# Mutating a nanobody against a peroxiredoxin

The target was a peroxiredoxin from Betaproteobacteria.

Target sequence: MTPARGGLALMVWSCGPGDAERAATPFVVAQAAAALDLEVEMLFTARSVHWLLAAQQGTKLGFGSEQLPVRDYLQACADAGVRILACSQALAARGLGRDALASQCAGLGGTVAFVERTQDPRWRALVF

Starting nanobody, numbered sequentially rather than by an antibody scheme: EVQLVESGGGLVQAGGSLRLSCVASGITHGLYYMAWYRQPPGNERDWVATIIGRFTAYADSVKGRFTVSRDNAKNTLYLQMNSLEPEDTATYYCWDRLRGIWGQGTLVTVSS

This is the structural model for those sequences.
Amino acid sequence: MTPARGGLALMVWSCGPGDAERAATPFVVAQAAAALDLEVEMLFTARSVHWLLAAQQGTKLGFGSEQLPVRDYLQACADAGVRILACSQALAARGLGRDALASQCAGLGGTVAFVERTQDPRWRALVF
Amino acid sequence: EVQLVESGGGLVQAGGSLRLSCVASGITHGLYYMAWYRQPPGNERDWVATIIGRFTAYADSVKGRFTVSRDNAKNTLYLQMNSLEPEDTATYYCWDRLRGIWGQGTLVTVSS
Repeated sequence: MTPARGGLALMVWSCGPGDAERAATPFVVAQAAAALDLEVEMLFTARSVHWLLAAQQGTKLGFGSEQLPVRDYLQACADAGVRILACSQALAARGLGRDALASQCAGLGGTVAFVERTQDPRWRALVF
Repeated sequence: EVQLVESGGGLVQAGGSLRLSCVASGITHGLYYMAWYRQPPGNERDWVATIIGRFTAYADSVKGRFTVSRDNAKNTLYLQMNSLEPEDTATYYCWDRLRGIWGQGTLVTVSS
């Protein structure tokens, strides 16, 4: 069922462990887009798939002294209807499968699907 | 134009309680990622508490004493402050992370 609203696709690739503020920003953008009633999809790839691992849910993200577990960001986005996807290739490169993902992750995604979003006139795409 | 207006500050003796309010006007999509910060006299603003979706988080210095909550029907953010200490004296500001705006602040003075 396709809603009439526009969409925002976010690729998150540049932040890994130790990039807490950089990693928090795409969640803020996704939440803002959801608050504006856009359809929102996040694809985590490369080392950024780290933030979607179940083992990492207690790791802190944030801005300055504000430090929250990544699970709070994940769950807040999921509750707002953001679809959070892990790149299957990024997981495979690390010897991981779907069973390593946090419960807030909606599933697997890939580069082709993201490129398709960039070609859909109802969608805008951002890379982080 | 979105504006945040804090209220509820004042003088209180140590051990006392206050409830701060932050009323948002001009918003169309509710309060989702909100925080309280405070600025002690002569110091920088320090993070106090955050509410993001249904989750809350607190600075160590206020855990167990302060509670942040939200009423989206009234577009209002609250900070319940209990067991106040002189070190809690500060101007308290609400912060809307998603919209990038601050309120003007409300002064809390805790006397011994």

All structures and mutation effects described here were inferred from computational prediction, and none was measured.

## CDR1, CDR2 and the surface around target Y73

The first candidate carried Y32A, Y33R and R97K, and in silico its affinity declined sharply relative to the starting design, the initial baseline. Binder Y33 had lain against target V28, E66 and Y73, hydrogen bonding to E66 and Y73, while binder R97, in CDR3, had formed a salt bridge with E66 and leaned on target V28 and F63. Binder Y32 had no steady partner. The variant could not be placed reliably, perhaps because the neighbours of target E66 had been disturbed.

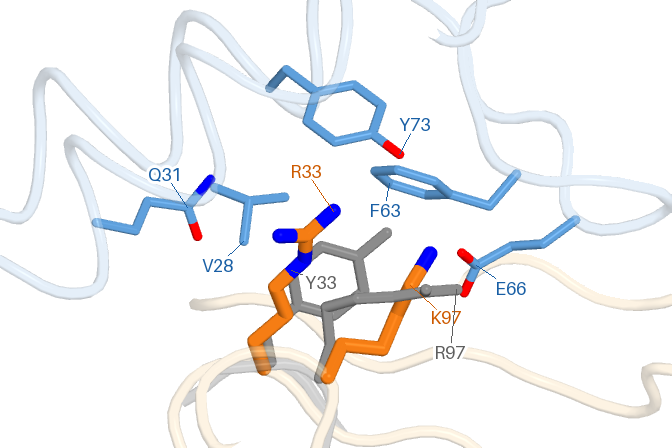
Y33R and R97K, laid onto the earlier pose, with old side chains in gray, new ones in orange and target V28, Q31, F63, E66 and Y73 in blue. Each close-up shows one of several predicted models, with close polar atoms joined by dashes; the text follows the consensus of the predictions, so the two can differ.

With Y32D, R54P and F55L in place, predicted binding fell. Proline still touched target D79 but could not reproduce the arginine's salt bridge to it. Leucine kept the phenylalanine's contacts with target D72 and Q75, and binder position 32 remained unengaged. Binder Y33 lost its hydrogen bonds, and new contacts from Y33 to target Q31 and from binder W47 to target L68 apparently did not compensate.

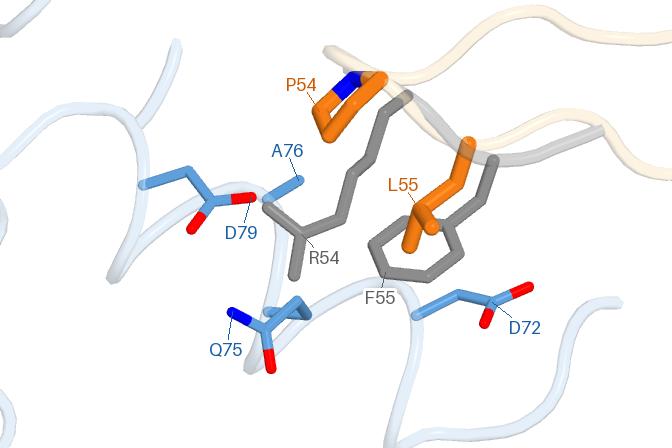
F55L and R54P beside target D72, Q75, A76 and D79.

After Y32L, I52G and F55T, the modelled interface was plausibly much less stable. Binder I52 had sat among target L68, Y73 and A76, with binder F55 against target D72 and Q75. No dependable binding mode emerged. Glycine would leave that hydrophobic patch uncovered, although its effect cannot be separated from those of the other mutations.

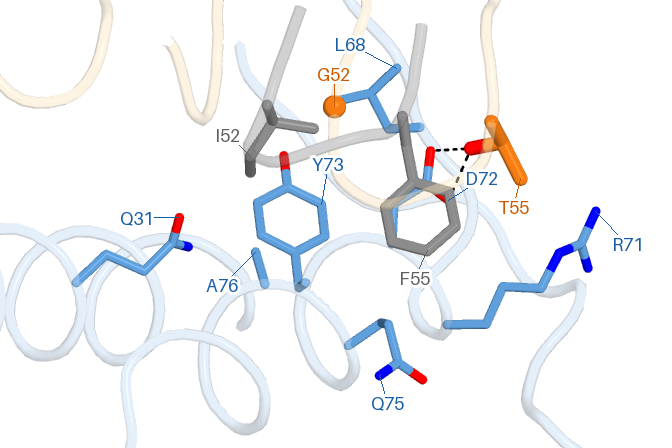
I52G and F55T with target L68, D72, Y73, Q75 and A76.

The computed affinity of the H29L, Y33S and T50P candidate dropped far below the baseline's. Binder H29 had hydrogen bonded to the backbone of target A35, and binder Y33 and T50 to target E66. Leucine and proline have no side-chain donor, and serine has little of tyrosine's reach, which may be why the complex had no well-defined arrangement.

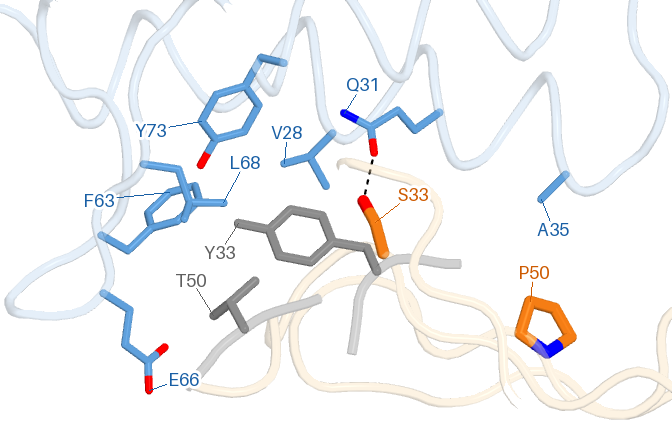
Y33S and T50P among target V28, E66, L68 and Y73.

With binder mutations Y32W, A35F and I52W, expected binding fell steeply. The binder's own A35 had only grazed target E66, Y32 had been free, and I52 had already been fitted against target L68, Y73 and A76. The added rings may have crowded the interface, but the variant's placement was too uncertain to locate a clash.

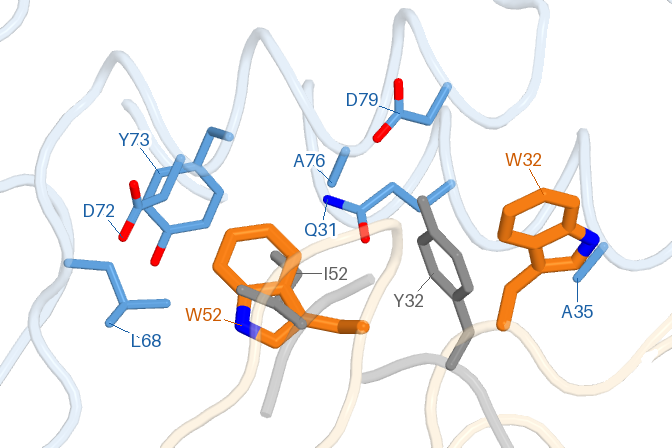
I52W and Y32W near target Q31, A35, L68, Y73 and A76.

H29V alone left an interface that was predicted to be far less stable. The histidine had rested on target A35 and L36 while bonding to the A35 backbone, and with valine the nanobody found no convincing position. A short, branched, nonpolar side chain probably cannot reach this edge of the site in the same way.

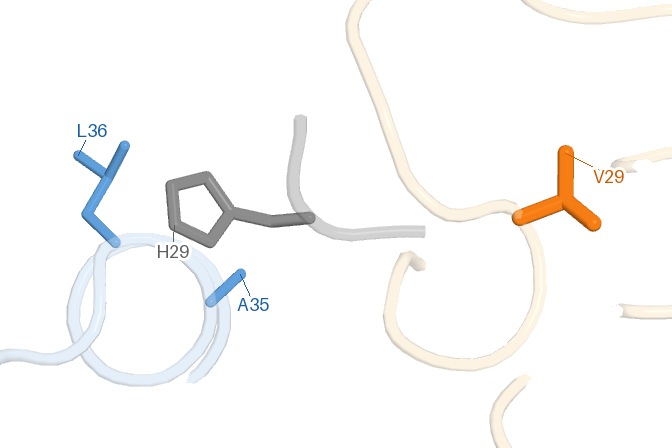
H29V, laid onto the earlier pose, beside target A35 and L36.

## The side chains facing target E66

In silico, the affinity of the H29Y, T50I and I52T candidate declined greatly from the baseline. Isoleucine removed the hydroxyl that binder T50 had offered target E66, threonine put a smaller, more polar group by target L68, Y73 and A76, and tyrosine enlarged the ring beside target A35. With no trustworthy model of the complex, any of these could have contributed.

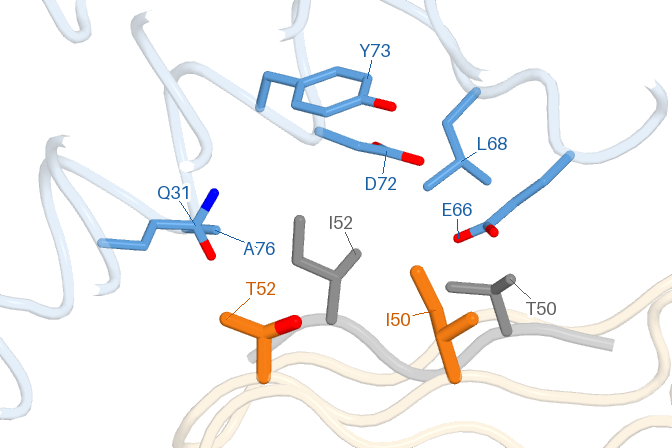
I52T and T50I with target E66, L68, Y73 and A76.

With T50N in place, modelled binding fell a long way. Asparagine still hydrogen bonded to target E66 but lost the threonine's packing against E66 and L68. Binder Y33 gave up its own bond to E66 and engaged target Q31 and A32, while binder H29 let go of target A35. A hydrogen bond from position 50 was apparently not enough without the right shape.

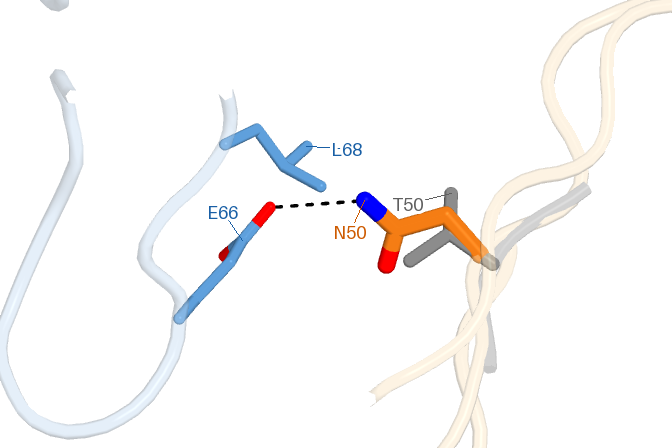
T50N beside target E66 and L68, with the old binder laid onto the new pose.

The predicted interface after Y33R alone was plausibly much less stable. The tyrosine's contacts with target V28, E66 and Y73 gave way to an unresolved pose. Arginine might seem a natural partner for glutamate, but binder R97 already paired with E66, and this spot probably prefers a flat ring to another flexible positive charge. This mutation would have sufficed to undermine the first candidate.

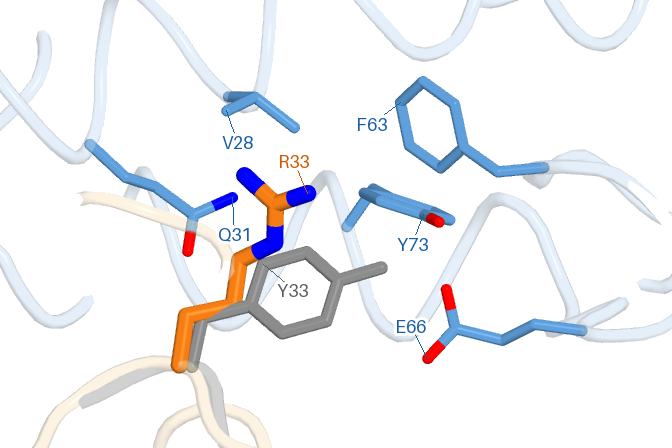
Y33R, laid onto the earlier pose, among target V28, Q31, F63, E66 and Y73.

The T50V variant's computed affinity declined markedly relative to the baseline. Valine is nearly the shape of threonine, with a methyl replacing the hydroxyl that had bonded to target E66, yet the nanobody could no longer be positioned with confidence. This suggests that the carboxylate needed a polar partner here.

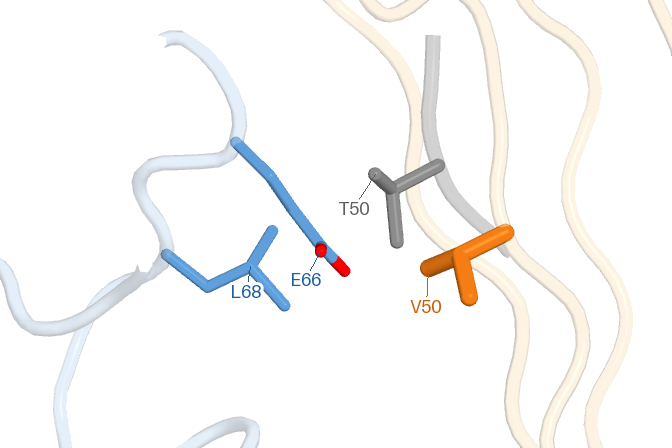
T50V next to target E66 and L68.

With T50A, predicted binding also fell heavily. Alanine offers no side-chain hydrogen bond to target E66 and less surface for target L68, and again no reliable pose formed. Together with the asparagine and valine results, this implies that threonine supplied both a hydroxyl and a close fit.

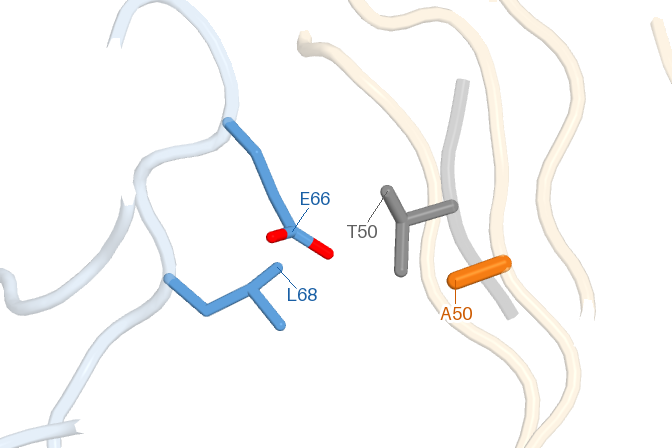
T50A next to target E66 and L68.

## The patch at target L68 and its flanks

After I52L, the modelled interface was plausibly more stable, and this candidate became the baseline. Leucine touched the same target residues as isoleucine: L68, Y73 and A76. The contacts therefore do not explain the gain, though moving the branch point one carbon outward may have eased the fit.

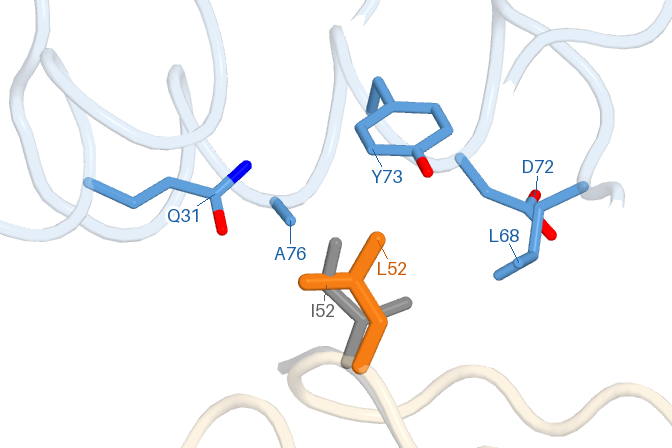
I52L among target L68, D72, Y73 and A76.

In silico, adding H29R gave an affinity on par with the new baseline, so it was not kept. Arginine preserved the histidine's packing and backbone hydrogen bond at target A35, and extended to target L36 and D37, forming a salt bridge with the latter. At an interface's edge, such a bridge may barely repay the cost of shedding water and ordering a long side chain.

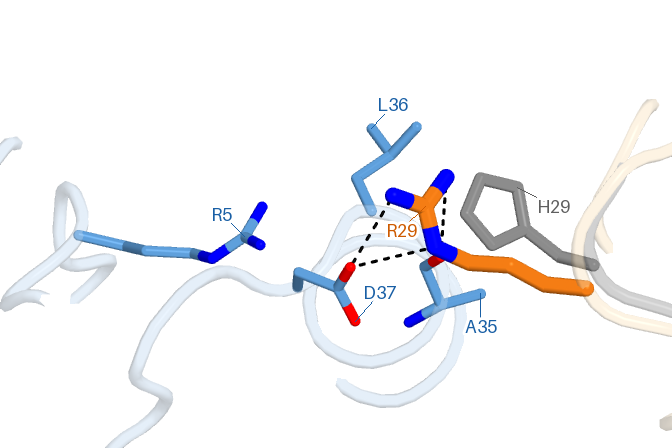
H29R with target R5, A35, L36 and D37.

With H29R, Y33H and F55G together, predicted binding rose, and all three joined L52 in the baseline. Binder R29 here simply lay against target A35, without the backbone bond. Binder H33 still touched target Y73 but lacked the tyrosine's hydrogen bond to it and its contacts with target V28 and E66. Glycine only brushed target D72, where phenylalanine had covered D72 and Q75, and binder R54 now settled against Q75. Since contacts were mostly lost, they do not account for the improvement. Smaller side chains may have relieved strain, but no single mutation can be credited.

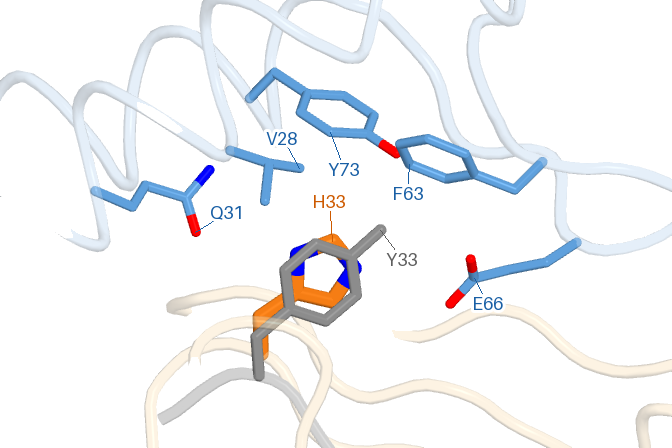
Y33H among target V28, Q31, F63, E66 and Y73.

The computed interface after L52F, R54H and T56Y was plausibly far less stable, and the baseline stood. Phenylalanine kept target D72, Y73 and A76 but lost L68, and histidine touched target D79 without a salt bridge. Tyrosine found no lasting partner where threonine had skimmed target L68 and D72. Binder W47 and L98 gained contacts, but binder H33 came off target Y73, and binder T50 lost its packing on target E66 and L68. The larger ring at 52 may have displaced the centre of the interface, although the missing charge pair could matter too.

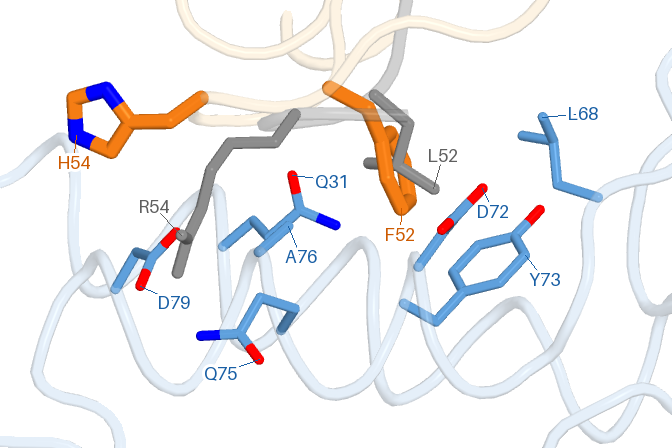
L52F and R54H with target L68, D72, Y73, Q75, A76 and D79.

## The target helix from V28 to A35

The L98V candidate's predicted affinity improved over the baseline, and the mutation was carried forward. In CDR3, leucine had touched target V28 and Q31, whereas valine sat against Q31 and A32. Binder Y32 now reached target Q31 and A35, and binder H33 gained a hydrogen bond to target E66. The shorter side chain plausibly let CDR1 settle closer to the target.

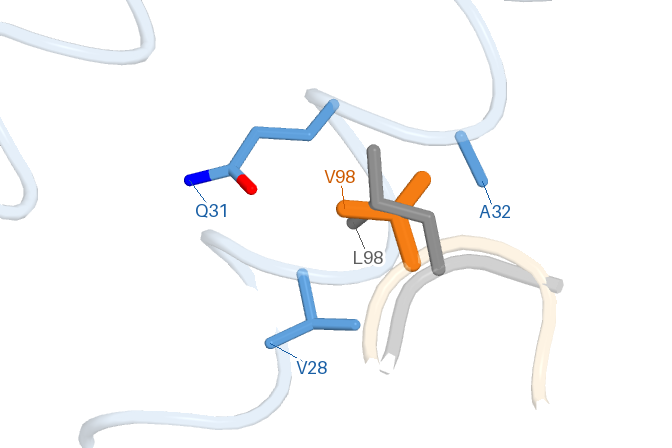
L98V against target V28, Q31 and A32.

With Y32L in place, expected binding stayed about level, and the baseline kept its tyrosine. That ring had spanned target Q31, A35 and A80, while leucine reached only Q31. The outer contacts therefore seemed to contribute little.

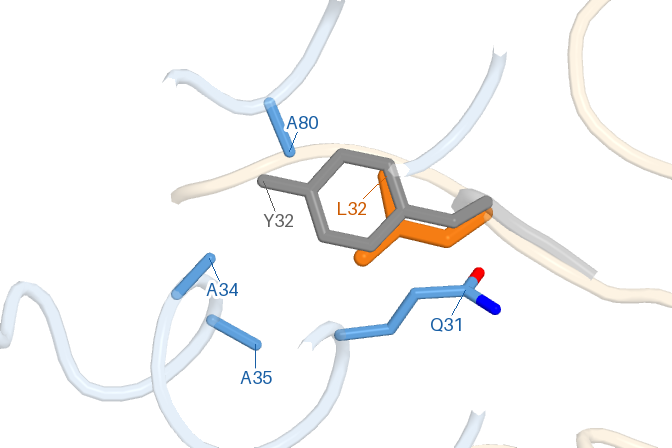
Y32L near target Q31, A34, A35 and A80.

After T28I, the modelled interface was plausibly as stable as before, and the mutation was not adopted. Threonine had only glanced off target A35, and isoleucine made no persistent contact, as would be expected of a position at the margin of the site.

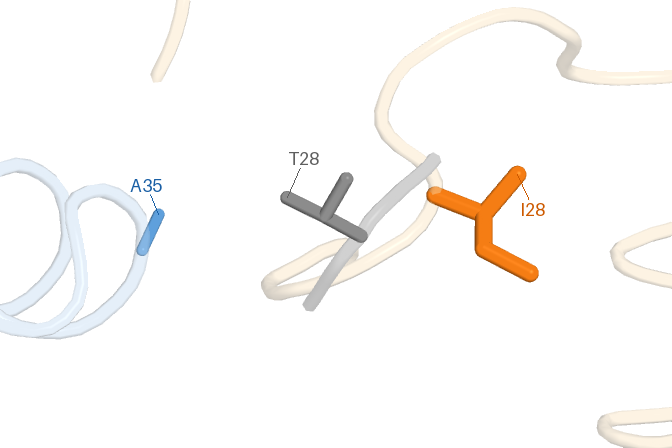
T28I near target A35.

## The interface as a whole

The best design was the L98V candidate, which carried H29R, Y33H, I52L, F55G and L98V. It was predicted to bind far better than the starting nanobody, and its interface was modelled with confidence.

Final sequence: EVQLVESGGGLVQAGGSLRLSCVASGITRGLYHMAWYRQPPGNERDWVATILGRGTAYADSVKGRFTVSRDNAKNTLYLQMNSLEPEDTATYYCWDRVRGIWGQGTLVTVSS

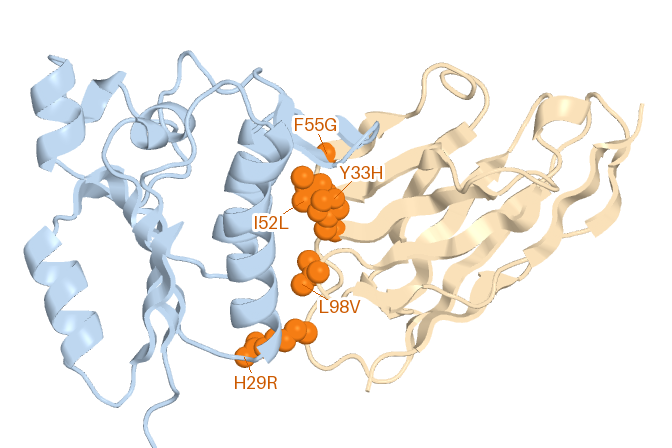
The whole final complex, with the target in pale blue, the binder in pale orange and the side chains that differ from the start as orange spheres.

The predictions favor a binder that surrounds target E66 with well-fitted polar partners. In the final design, binder T50 and H33 hydrogen bonded to it, and binder R97 formed a salt bridge while resting on target V28 and F63. Framework W47 lay against target S65 and E66, though neither it nor R97 was tested alone. Beside this polar centre, the patch formed by target L68, Y73 and A76 favors a medium aliphatic side chain at binder position 52, with leucine the best tried. The helix at target Q31 and A32 favors the compact valine over leucine at binder position 98.

Toward the edges, binder R54 and R29 paired with target D79 and D37. Keeping R54 looks prudent, although it was only replaced alongside other mutations, and position 29 accepted histidine or arginine. Binder positions 28 and 32 each tolerated an aliphatic replacement, and the best design needed no ring at 55.

The predictions argue against replacing binder T50, even with a close relative, and against arginine at 33 or valine at 29. Glycine, threonine and large aromatics at 52 also look risky, though they were seen only in combinations. Overall, the models favor a close fit around target E66 and the neighbouring hydrophobic patch over added bulk or extra contacts at the rim.